The target is an HU family DNA-binding protein from Pseudomonas.

Target sequence: MSKHAVIAAISTRTGESQETINRFLDAWADEIIERLRLDGETLLPRLGKLKMVDLNGHPKGANWRFKIDSDPFAAGVAFSAEKSLRDSLKE

Starting binder sequence: SRASRKAEALAVLELIKELIKDVRKRLIRELFADVESREEVERRIERESRALDEEWDEFIEELMEED

A model of the two together, with the target as the first chain:
């Protein structure tokens, strides 16, 4: 499914224009990045959590920018799904 | 229905995958802006995006198999 298809589906569900939905999703992405920069993690309400992780997959936490080696892939991003989302996949 | 909820969850997970790609892209540009050419940075971004695409289906299958 593409970003455009998701925008269209949300537009249908809410009655809001696709332009409005796109602006909300862009603002949401901006906020997520800011939280990751400041806290090293952020909740995606009802969906789960995104975390900055090292090469072994362990969370870096706050101040991750001061813990990055010169290795360009030491700054990974991982997602863990909330229980309700995981249950929907299994049910 | 159960099938409908599963399809919706998969669609949401695809959105999350694209979000992770965007986040990784922005971080790579920040970390390497001063040490690599733009072409090298864009190749890193493409490489990481392909890696996520290749790994994502297995990640989803593992989620469906969790207890």
């Amino acid at each position: 499914m593409s970003k455009h298809a998701v925008i269209a589906a949300i537009s249908t569900r809410t009655g809001e224009s696709q332009e409005t939905i796109n602006r909300f999703l862009d603002a949401w992405a901006d906020e997520i990045i800011e939280r990751l920069r400041l806290d090293g993690e952020t909740l995606l309400p009802r969906l789960g959590k995104l975390k900055m992780v090292d090469l072994n997959g362990h969370p870096k936490g706050a101040n991750w920018r001061f813990k990055i080696d010169s290795d360009p892939f030491a700054a990974g991003v991982a997602f863990s799904a909330e229980k309700s989302l995981r249950d929907s996949l299994k049910e | 229905s159960r099938a409908s909820r599963k399809a919706e969850a998969l669609a949401v997970l695809e959105l999350i995958k694209e979000l992770i790609k965007d986040v990784r892209k922005r971080l790579i540009r920040e970390l390497f802006a001063d040490v690599e050419s733009r072409e090298e940075v864009e190749r890193r971004i493409e490489r990481e995006s392909r890696a996520l695409d290749e790994e994502w289906d297995e990640f989803i299958e593992e989620l469906m198999e969790e207890d």

All structures and outcomes here are computed predictions, not measurements.

## Variant 1: K6L+E14K+R24Y

In the starting binder, the first parent, Lys6 rests on target Leu89, Glu14 grazes Met1, and Arg24 lies against Val77 and hydrogen-bonds to its backbone. The prediction for this variant is worse binding. No reliable complex emerges, so contacts cannot explain the loss.

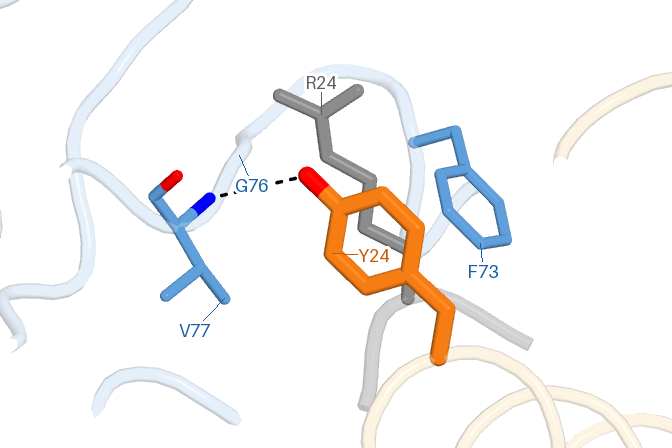
R24Y near target Phe73, Gly76 and Val77, with the old side chain gray, the new one orange and target residues blue. These views use one predicted model apiece and draw its polar contacts as dashes; the description keeps to bonds found in a majority of the models.

## Variant 2: K6I+E48F+E66Y

Binder Lys6 touches target Leu89, Glu48 has no stable partner, and Glu66 forms a salt bridge with Arg86 and a backbone hydrogen bond to Lys90. Were the binder to take on these mutations, the predicted result would be a loss of binding. Ile6 keeps target Leu89 and Phe48 reaches Ile68, but Tyr66 holds nothing. The new nonpolar contact may not repay the lost polar ones.

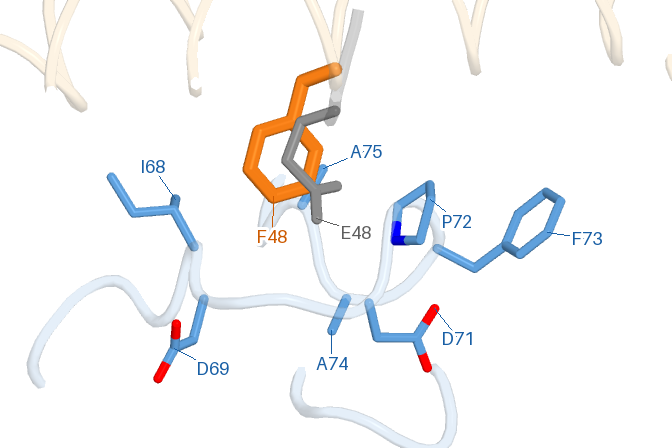
E48F beside the target loop from Ile68 to Ala75.

## Variant 3: L27M+L31R+E55Q

Binder Leu27 sits against target Met52 and Trp64, Leu31 touches Ile68, and Glu55 has no lasting contact. These mutations are expected to strengthen the complex, and the variant becomes the parent.

The binder shifts. Met27 keeps target Met52, and both it and Arg31 meet Phe73. Gln55, on the second helix, lies against target Trp64 and Phe66 and hydrogen-bonds with the backbone at Trp64 and Lys67. Engaging this strand plausibly helps, though no mutation can be credited alone.

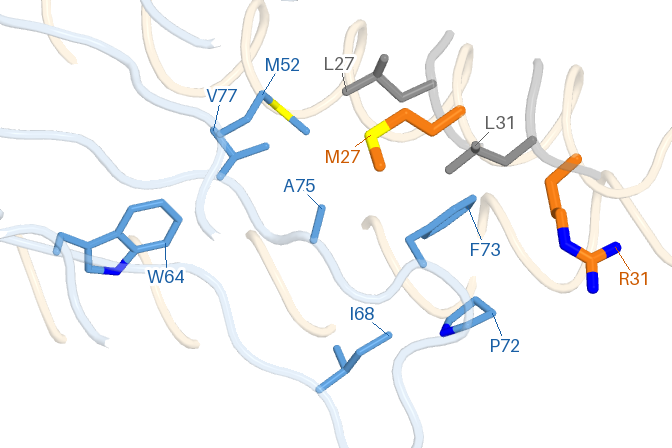
L27M+L31R near target Met52, Trp64, Ile68 and Phe73.

## Variant 4: E8R

Binder Glu8 forms a salt bridge with target Arg13. With E8R, predicted binding is about level with the parent, which is retained. Arg8 puts like charges together, while small contacts elsewhere come and go. The salt bridge appears dispensable.

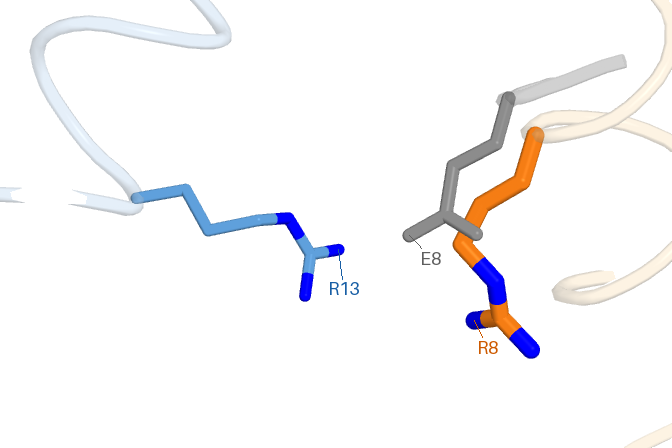
E8R beside target Arg13.

## Variant 5: E48R

In the current pose, binder Glu48 leans on target Ile68. E48R likely disfavors complex formation. Arg48 finds no stable partner, binder Arg24 and Ala51 leave target Phe66, and Ile20 leaves Trp64. This wider loosening may matter more than the Ile68 contact itself.

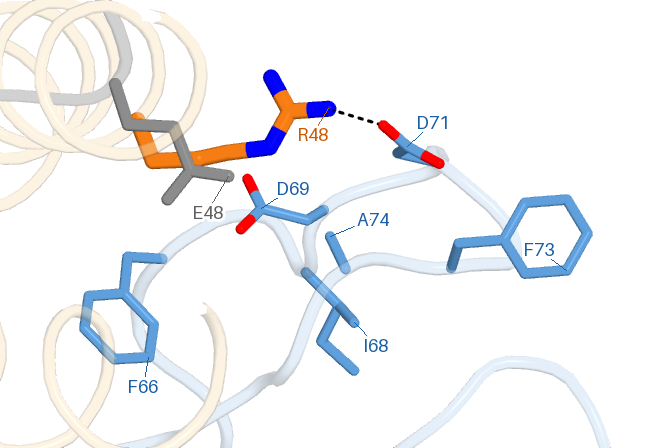
E48R near target Phe66, Ile68, Asp69 and Asp71.

## Variant 6: A11L+M27L+Q55K+W56I

Binder Ala11 touches target Met1, Met27 meets Met52 and Phe73, Gln55 holds the Trp64–Lys67 strand, and Trp56 lies against Trp64 and Phe79. The predicted verdict is far worse binding. No dependable pose is found. Disturbing neighboring strand contacts at binder positions 55 and 56 is a plausible but untested cause.

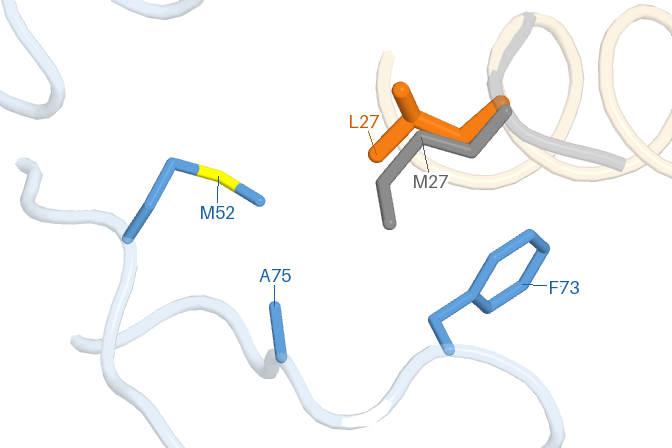
M27L, laid onto the parent's pose, near target Met52, Phe73 and Ala75.

## Variant 7: L15P+E48G+L63I

Binder Leu15 contacts target Val6 and Leu25, Glu48 contacts Ile68, and Leu63 contacts Arg86 and Leu89. Adopting these mutations would, by prediction, reduce binding. The pose moves: Pro15 keeps only target Val6, Ile63 keeps only Arg86, and Gly48 loses its hold. Proline and glycine also tend to destabilize helices, which may add to the cost.

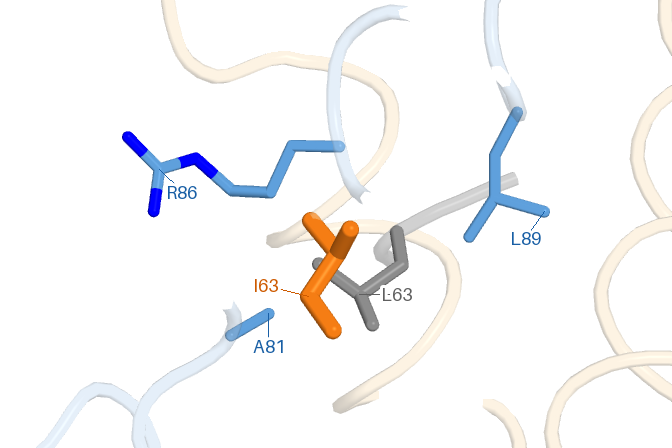
L63I near target Ala81, Arg86 and Leu89.

## Variant 8: I20T+R24K+F32Y

Binder Ile20 nestles against target Leu50, Trp64 and Val77, and Phe32 touches Pro72. Arg24 now contacts target Phe66 and Phe73, pairs with Asp71 and hydrogen-bonds to the Ala75 backbone. This combination is expected to weaken the complex.

Thr20 only skims target Leu50, Lys24 retains just the hydrogen bond, and Tyr32 brushes Asp71. A small polar threonine probably suits the hydrophobic patch poorly, although its effect is not isolated.

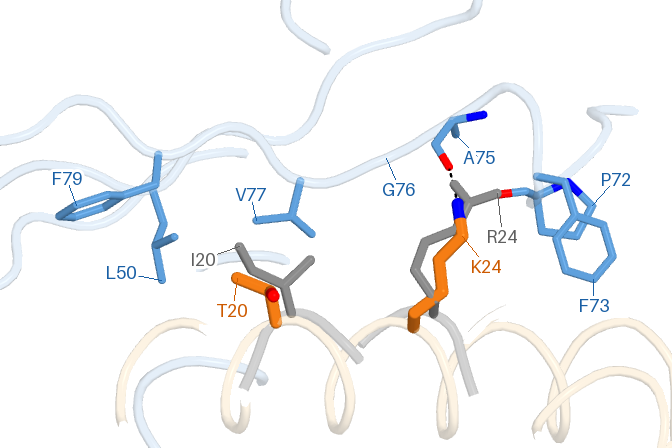
R24K+I20T near target Leu50, Phe73, Ala75 and Val77.

## Variant 9: L15E+R26I+F32W+L52V

Binder Leu15 contacts target Val6 and Leu25, while Arg26 touches Ile33 close to the like-charged Arg37. Binder Phe32 meets target Pro72, and Leu52 meets Trp64 and Phe66. Predicted binding falls below the parent's.

Ile26 and Val52 preserve the packing, but Glu15 only grazes target Lys3 and Val6, and Trp32 grazes Asp71. Putting a carboxylate on a nonpolar surface at position 15 is a likely liability.

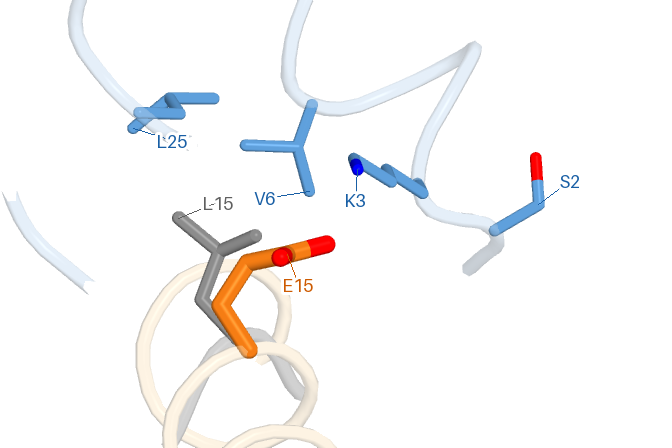
L15E near target Lys3, Val6 and Leu25.

## Variant 10: L19K

Binder Leu19 sits among target Trp28, Ala29, Ile32, Ile33 and Leu50. L19K is predicted to disfavor complex formation. Lys19 keeps only target Ala29 and approaches the positive Lys3, while binder Leu15 loses Leu25. This lone mutation suggests that the pocket needs a hydrophobic occupant and accommodates charge poorly.

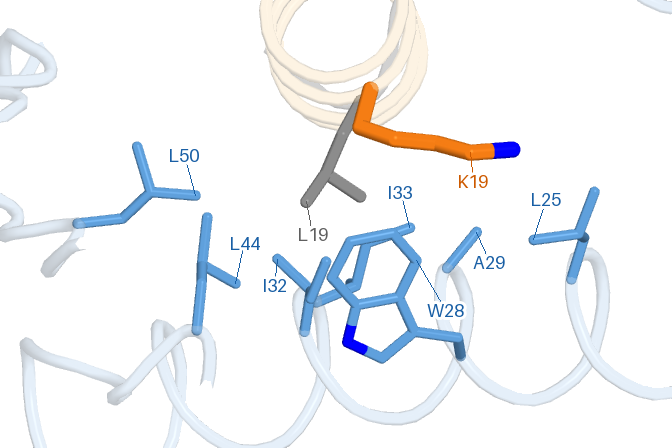
L19K among target Trp28, Ala29, Ile32, Ile33 and Leu50.

## Variant 11: R5W+A11I+M27L

Binder Arg5 pairs with target Glu91, Ala11 touches Met1, and Met27 spans Met52 and Phe73. The computed outcome is worse binding. Trp5 gives up the salt bridge and skims target Ser88, Ile11 hardly reaches Met1 and Val6, and Leu27 keeps only Met52. Binder Ile16, Leu19 and Ile20 also shed contacts, suggesting a looser fit along the first helix.

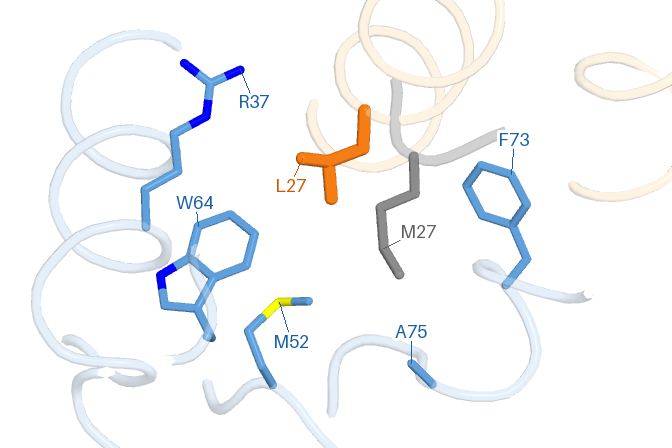
M27L near target Met52, Trp64 and Phe73.

## Variant 12: D22S+R31V+F59M

Binder Asp22 brushes target Ile33, Arg31 rests on Phe73, and Phe59 contacts Asn63, Trp64 and Phe79. With these mutations, the binder would be expected to lose affinity. Ser22 and Val31 have no stable partners, and Met59 retains only target Phe79. A broad aromatic ring may bridge target Trp64 and Phe79 better than a slender methionine.

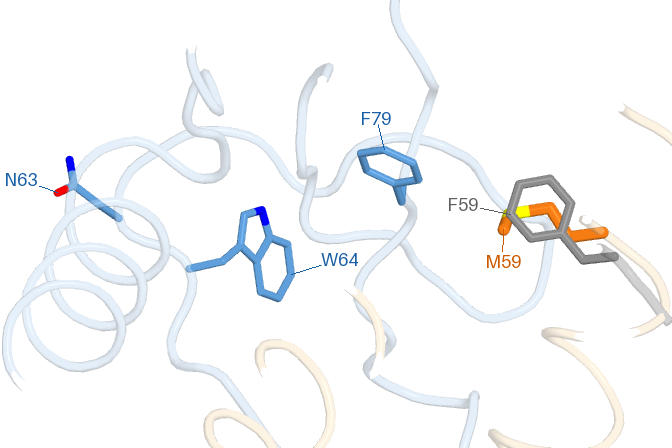
F59M near target Asn63, Trp64 and Phe79.

## Variant 13: K6R+E8P+L19F

Binder Lys6 touches target Leu89, Glu8 pairs with Arg13, and Leu19 fills the pocket around Trp28 and Ile32. These mutations are expected to weaken the complex greatly.

Arg6 hydrogen-bonds to the target's Leu89 backbone and touches Glu91, but Pro8 has no partner and Phe19 keeps only Ile32. The ring may fit the pocket badly, and proline may distort the helix. Because E8R is tolerated, the lost salt bridge is an unlikely explanation.

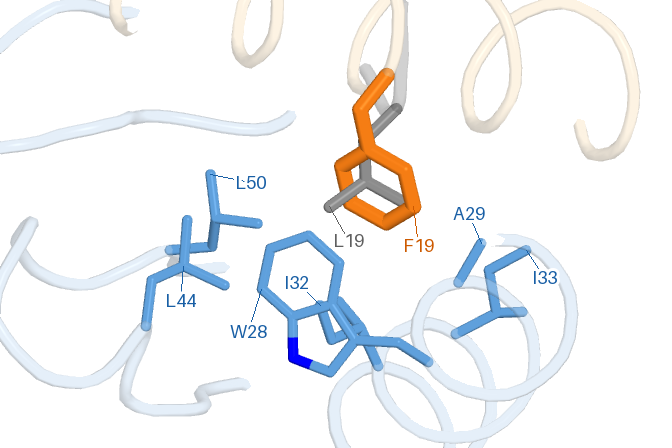
L19F among target Trp28, Ile32, Leu44 and Leu50.

## Variant 14: R2S+E48M+L52M

Binder Arg2 grazes target Glu91, Glu48 touches Ile68, and Leu52 lies against Trp64 and Phe66. Predicted binding is roughly flat, and the parent stays. Ser2 settles against target Glu91, while neither methionine makes a lasting contact. The old contacts at 48 and 52 thus seem expendable here, and it is unclear what offsets their loss.

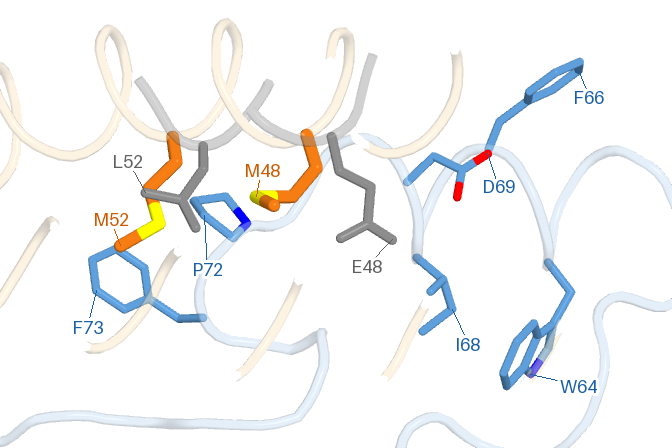
L52M+E48M near target Trp64, Phe66 and Ile68.

## Variant 15: L13A+R26N+L52M+Q55Y

Binder Leu13 contacts target Leu85 and Leu89, Arg26 touches Ile33, Leu52 meets Trp64 and Phe66, and Gln55 bonds to the Trp64–Lys67 strand. The set likely disfavors complex formation. Ala13 and Tyr55 lose their partners, Asn26 skims target Ile33, and Met52 keeps Trp64. Since L52M is tolerated in variant 14, the losses at 13 and 55 are stronger suspects.

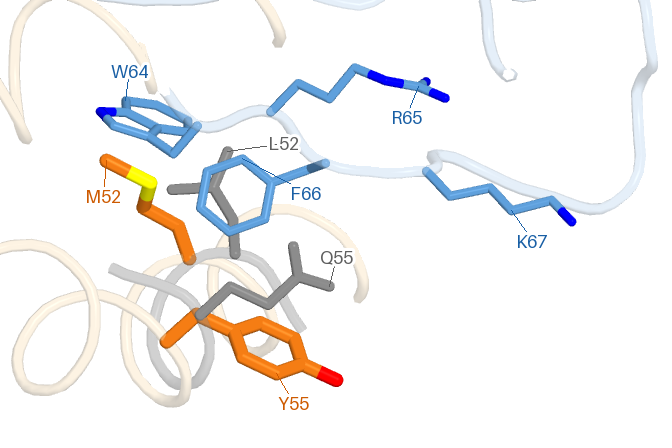
Q55Y+L52M along target Trp64, Arg65, Phe66 and Lys67.

## Variant 16: D22F+F32Y+Q55V

Binder Asp22 is in slight contact with target Ile33, Phe32 rests on Pro72, and Gln55 grips the Trp64–Lys67 strand. The prediction is worse binding. Phe22 gains target Ala29 and Tyr32 hydrogen-bonds to Asp71, yet Val55 makes no stable contact. Every replacement of Gln55 so far accompanies a predicted loss, which suggests that its reach and amide matter, though none is tested alone.

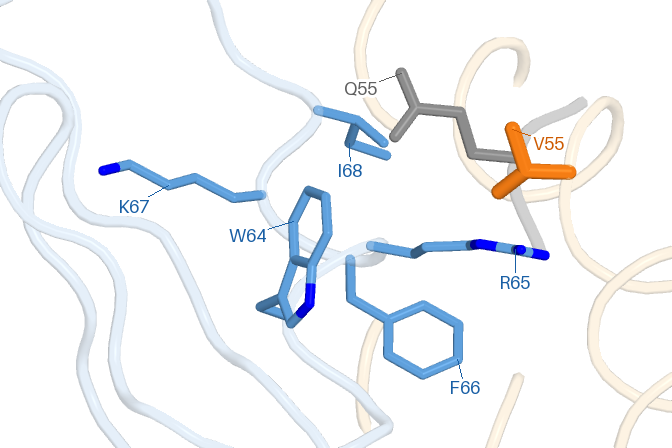
Q55V beside the target segment from Trp64 to Ile68.

## Variant 17: A9L+L10A+L19K+I28T

Binder Ala9 and Leu10 both touch target Leu89, Leu19 occupies its hydrophobic pocket, and Ile28 meets Phe73. Were the binder to carry these mutations, a large loss of binding would be expected. No trustworthy pose results. L19K is already unfavorable by prediction, and the other changes may compound it by disturbing nonpolar contacts on either side.

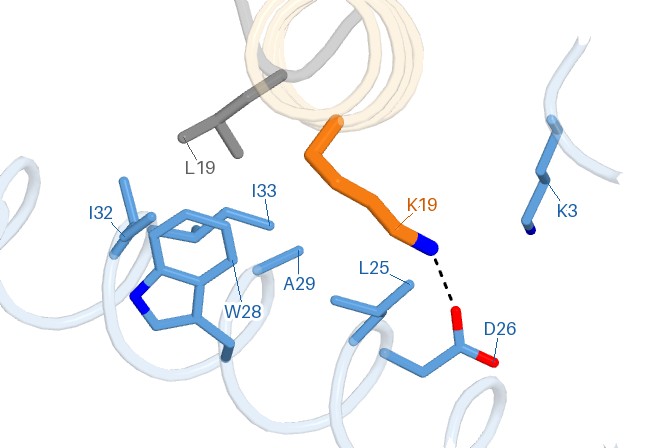
L19K near target Lys3, Trp28, Ala29 and Ile32.

## Variant 18: R24V

Binder Arg24 contacts target Phe66 and Phe73, forms a salt bridge with Asp71 and hydrogen-bonds to the Ala75 backbone. R24V is expected to strengthen the complex, and the variant becomes the parent.

Val24 gives up the polar bonds and sits against target Phe66 and Ile68, while binder Met27 also gains Ile68. A compact nonpolar side chain probably lets this loop settle closer than a long or bulky one does. Polar bonds carry a cost in displaced water and need not outweigh snug packing.

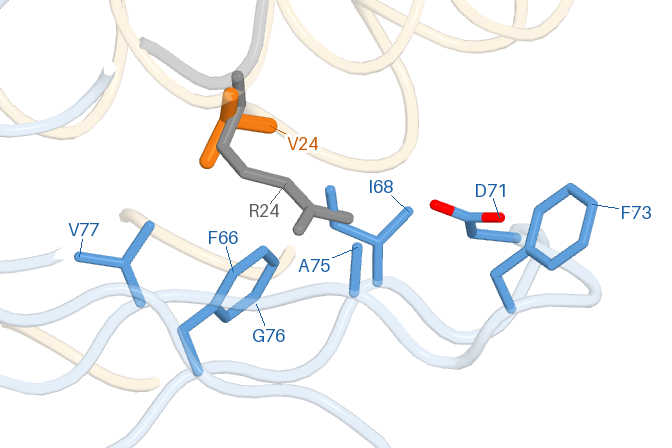
R24V near target Phe66, Ile68, Asp71 and Phe73.

## Variant 19: A11L+V12E+E18Q+R38P

Binder Ala11 touches target Met1 and Val12 touches Leu47, while Glu18 and Arg38 have no stable partners. Predicted binding rises above the parent's, and all these mutations are kept.

Leu11 spreads across target Met1, Val6, Ala9 and Arg13. Glu12 keeps target Leu47 and adds a salt bridge to Arg46. Gln18 hydrogen-bonds to the target's Met1 backbone and leans on Lys3, while Pro38 makes no lasting contact. Fuller coverage of the target's amino-terminal region and the new charge pair plausibly share the credit. A11L also appears in variant 6, whose predicted loss may therefore stem from its other mutations.

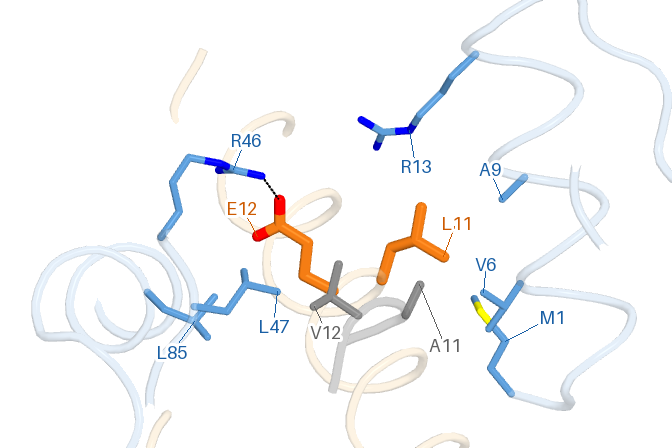
A11L+V12E near target Met1, Val6, Ala9, Arg13, Arg46 and Leu47.

## The final design

Variant 19 is the best design overall. It carries A11L+V12E+E18Q+R24V+L27M+L31R+R38P+E55Q, has a confidently modelled interface, and is predicted to bind far better than the starting binder.

Final binder sequence: SRASRKAEALLELELIKQLIKDVVKRMIRERFADVESPEEVERRIERESRALDEQWDEFIEELMEED

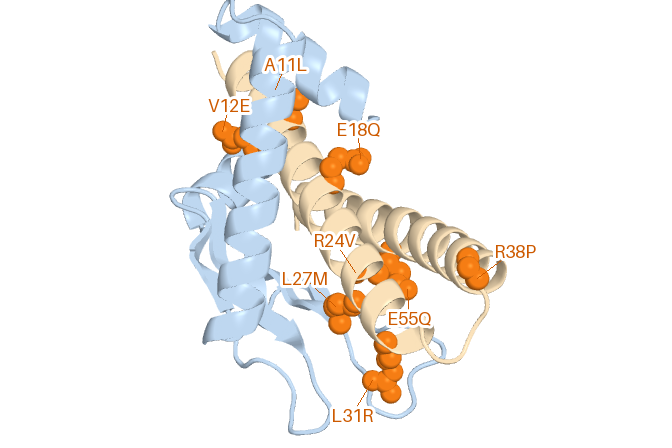
The final complex, with the target pale blue, the binder pale orange and side chains that differ from the start shown as orange spheres.

## What the target wants

The predictions favor a continuous nonpolar stripe along the binder's first helix. Its center is Leu19, against target Trp28, Ala29, Ile32, Leu44 and Leu50, supported by binder Leu15, Ile16 and Ile20. Toward one end, binder Leu11 covers the target's amino terminus and Leu13 meets Leu85 and Leu89. Toward the other, a compact Val24 and a flexible Met27 fit against target Phe66 and Ile68, respectively.

On the second helix, the predictions favor glutamine at 55 to engage the target strand at Trp64 and Phe66, and aromatic residues at 56 and 59 to cover Trp64 and Phe79. Polar partners suit the margins, as with binder Glu12 and target Arg46, or binder Gln18 and the target's Met1 backbone.

The clearest things to avoid are lysine at binder position 19 and arginine at 48, each unfavorable alone. Evidence from combined mutations also argues against polar residues at 15 and 20, a bulky ring at 19, replacing Gln55, and proline within the first helix.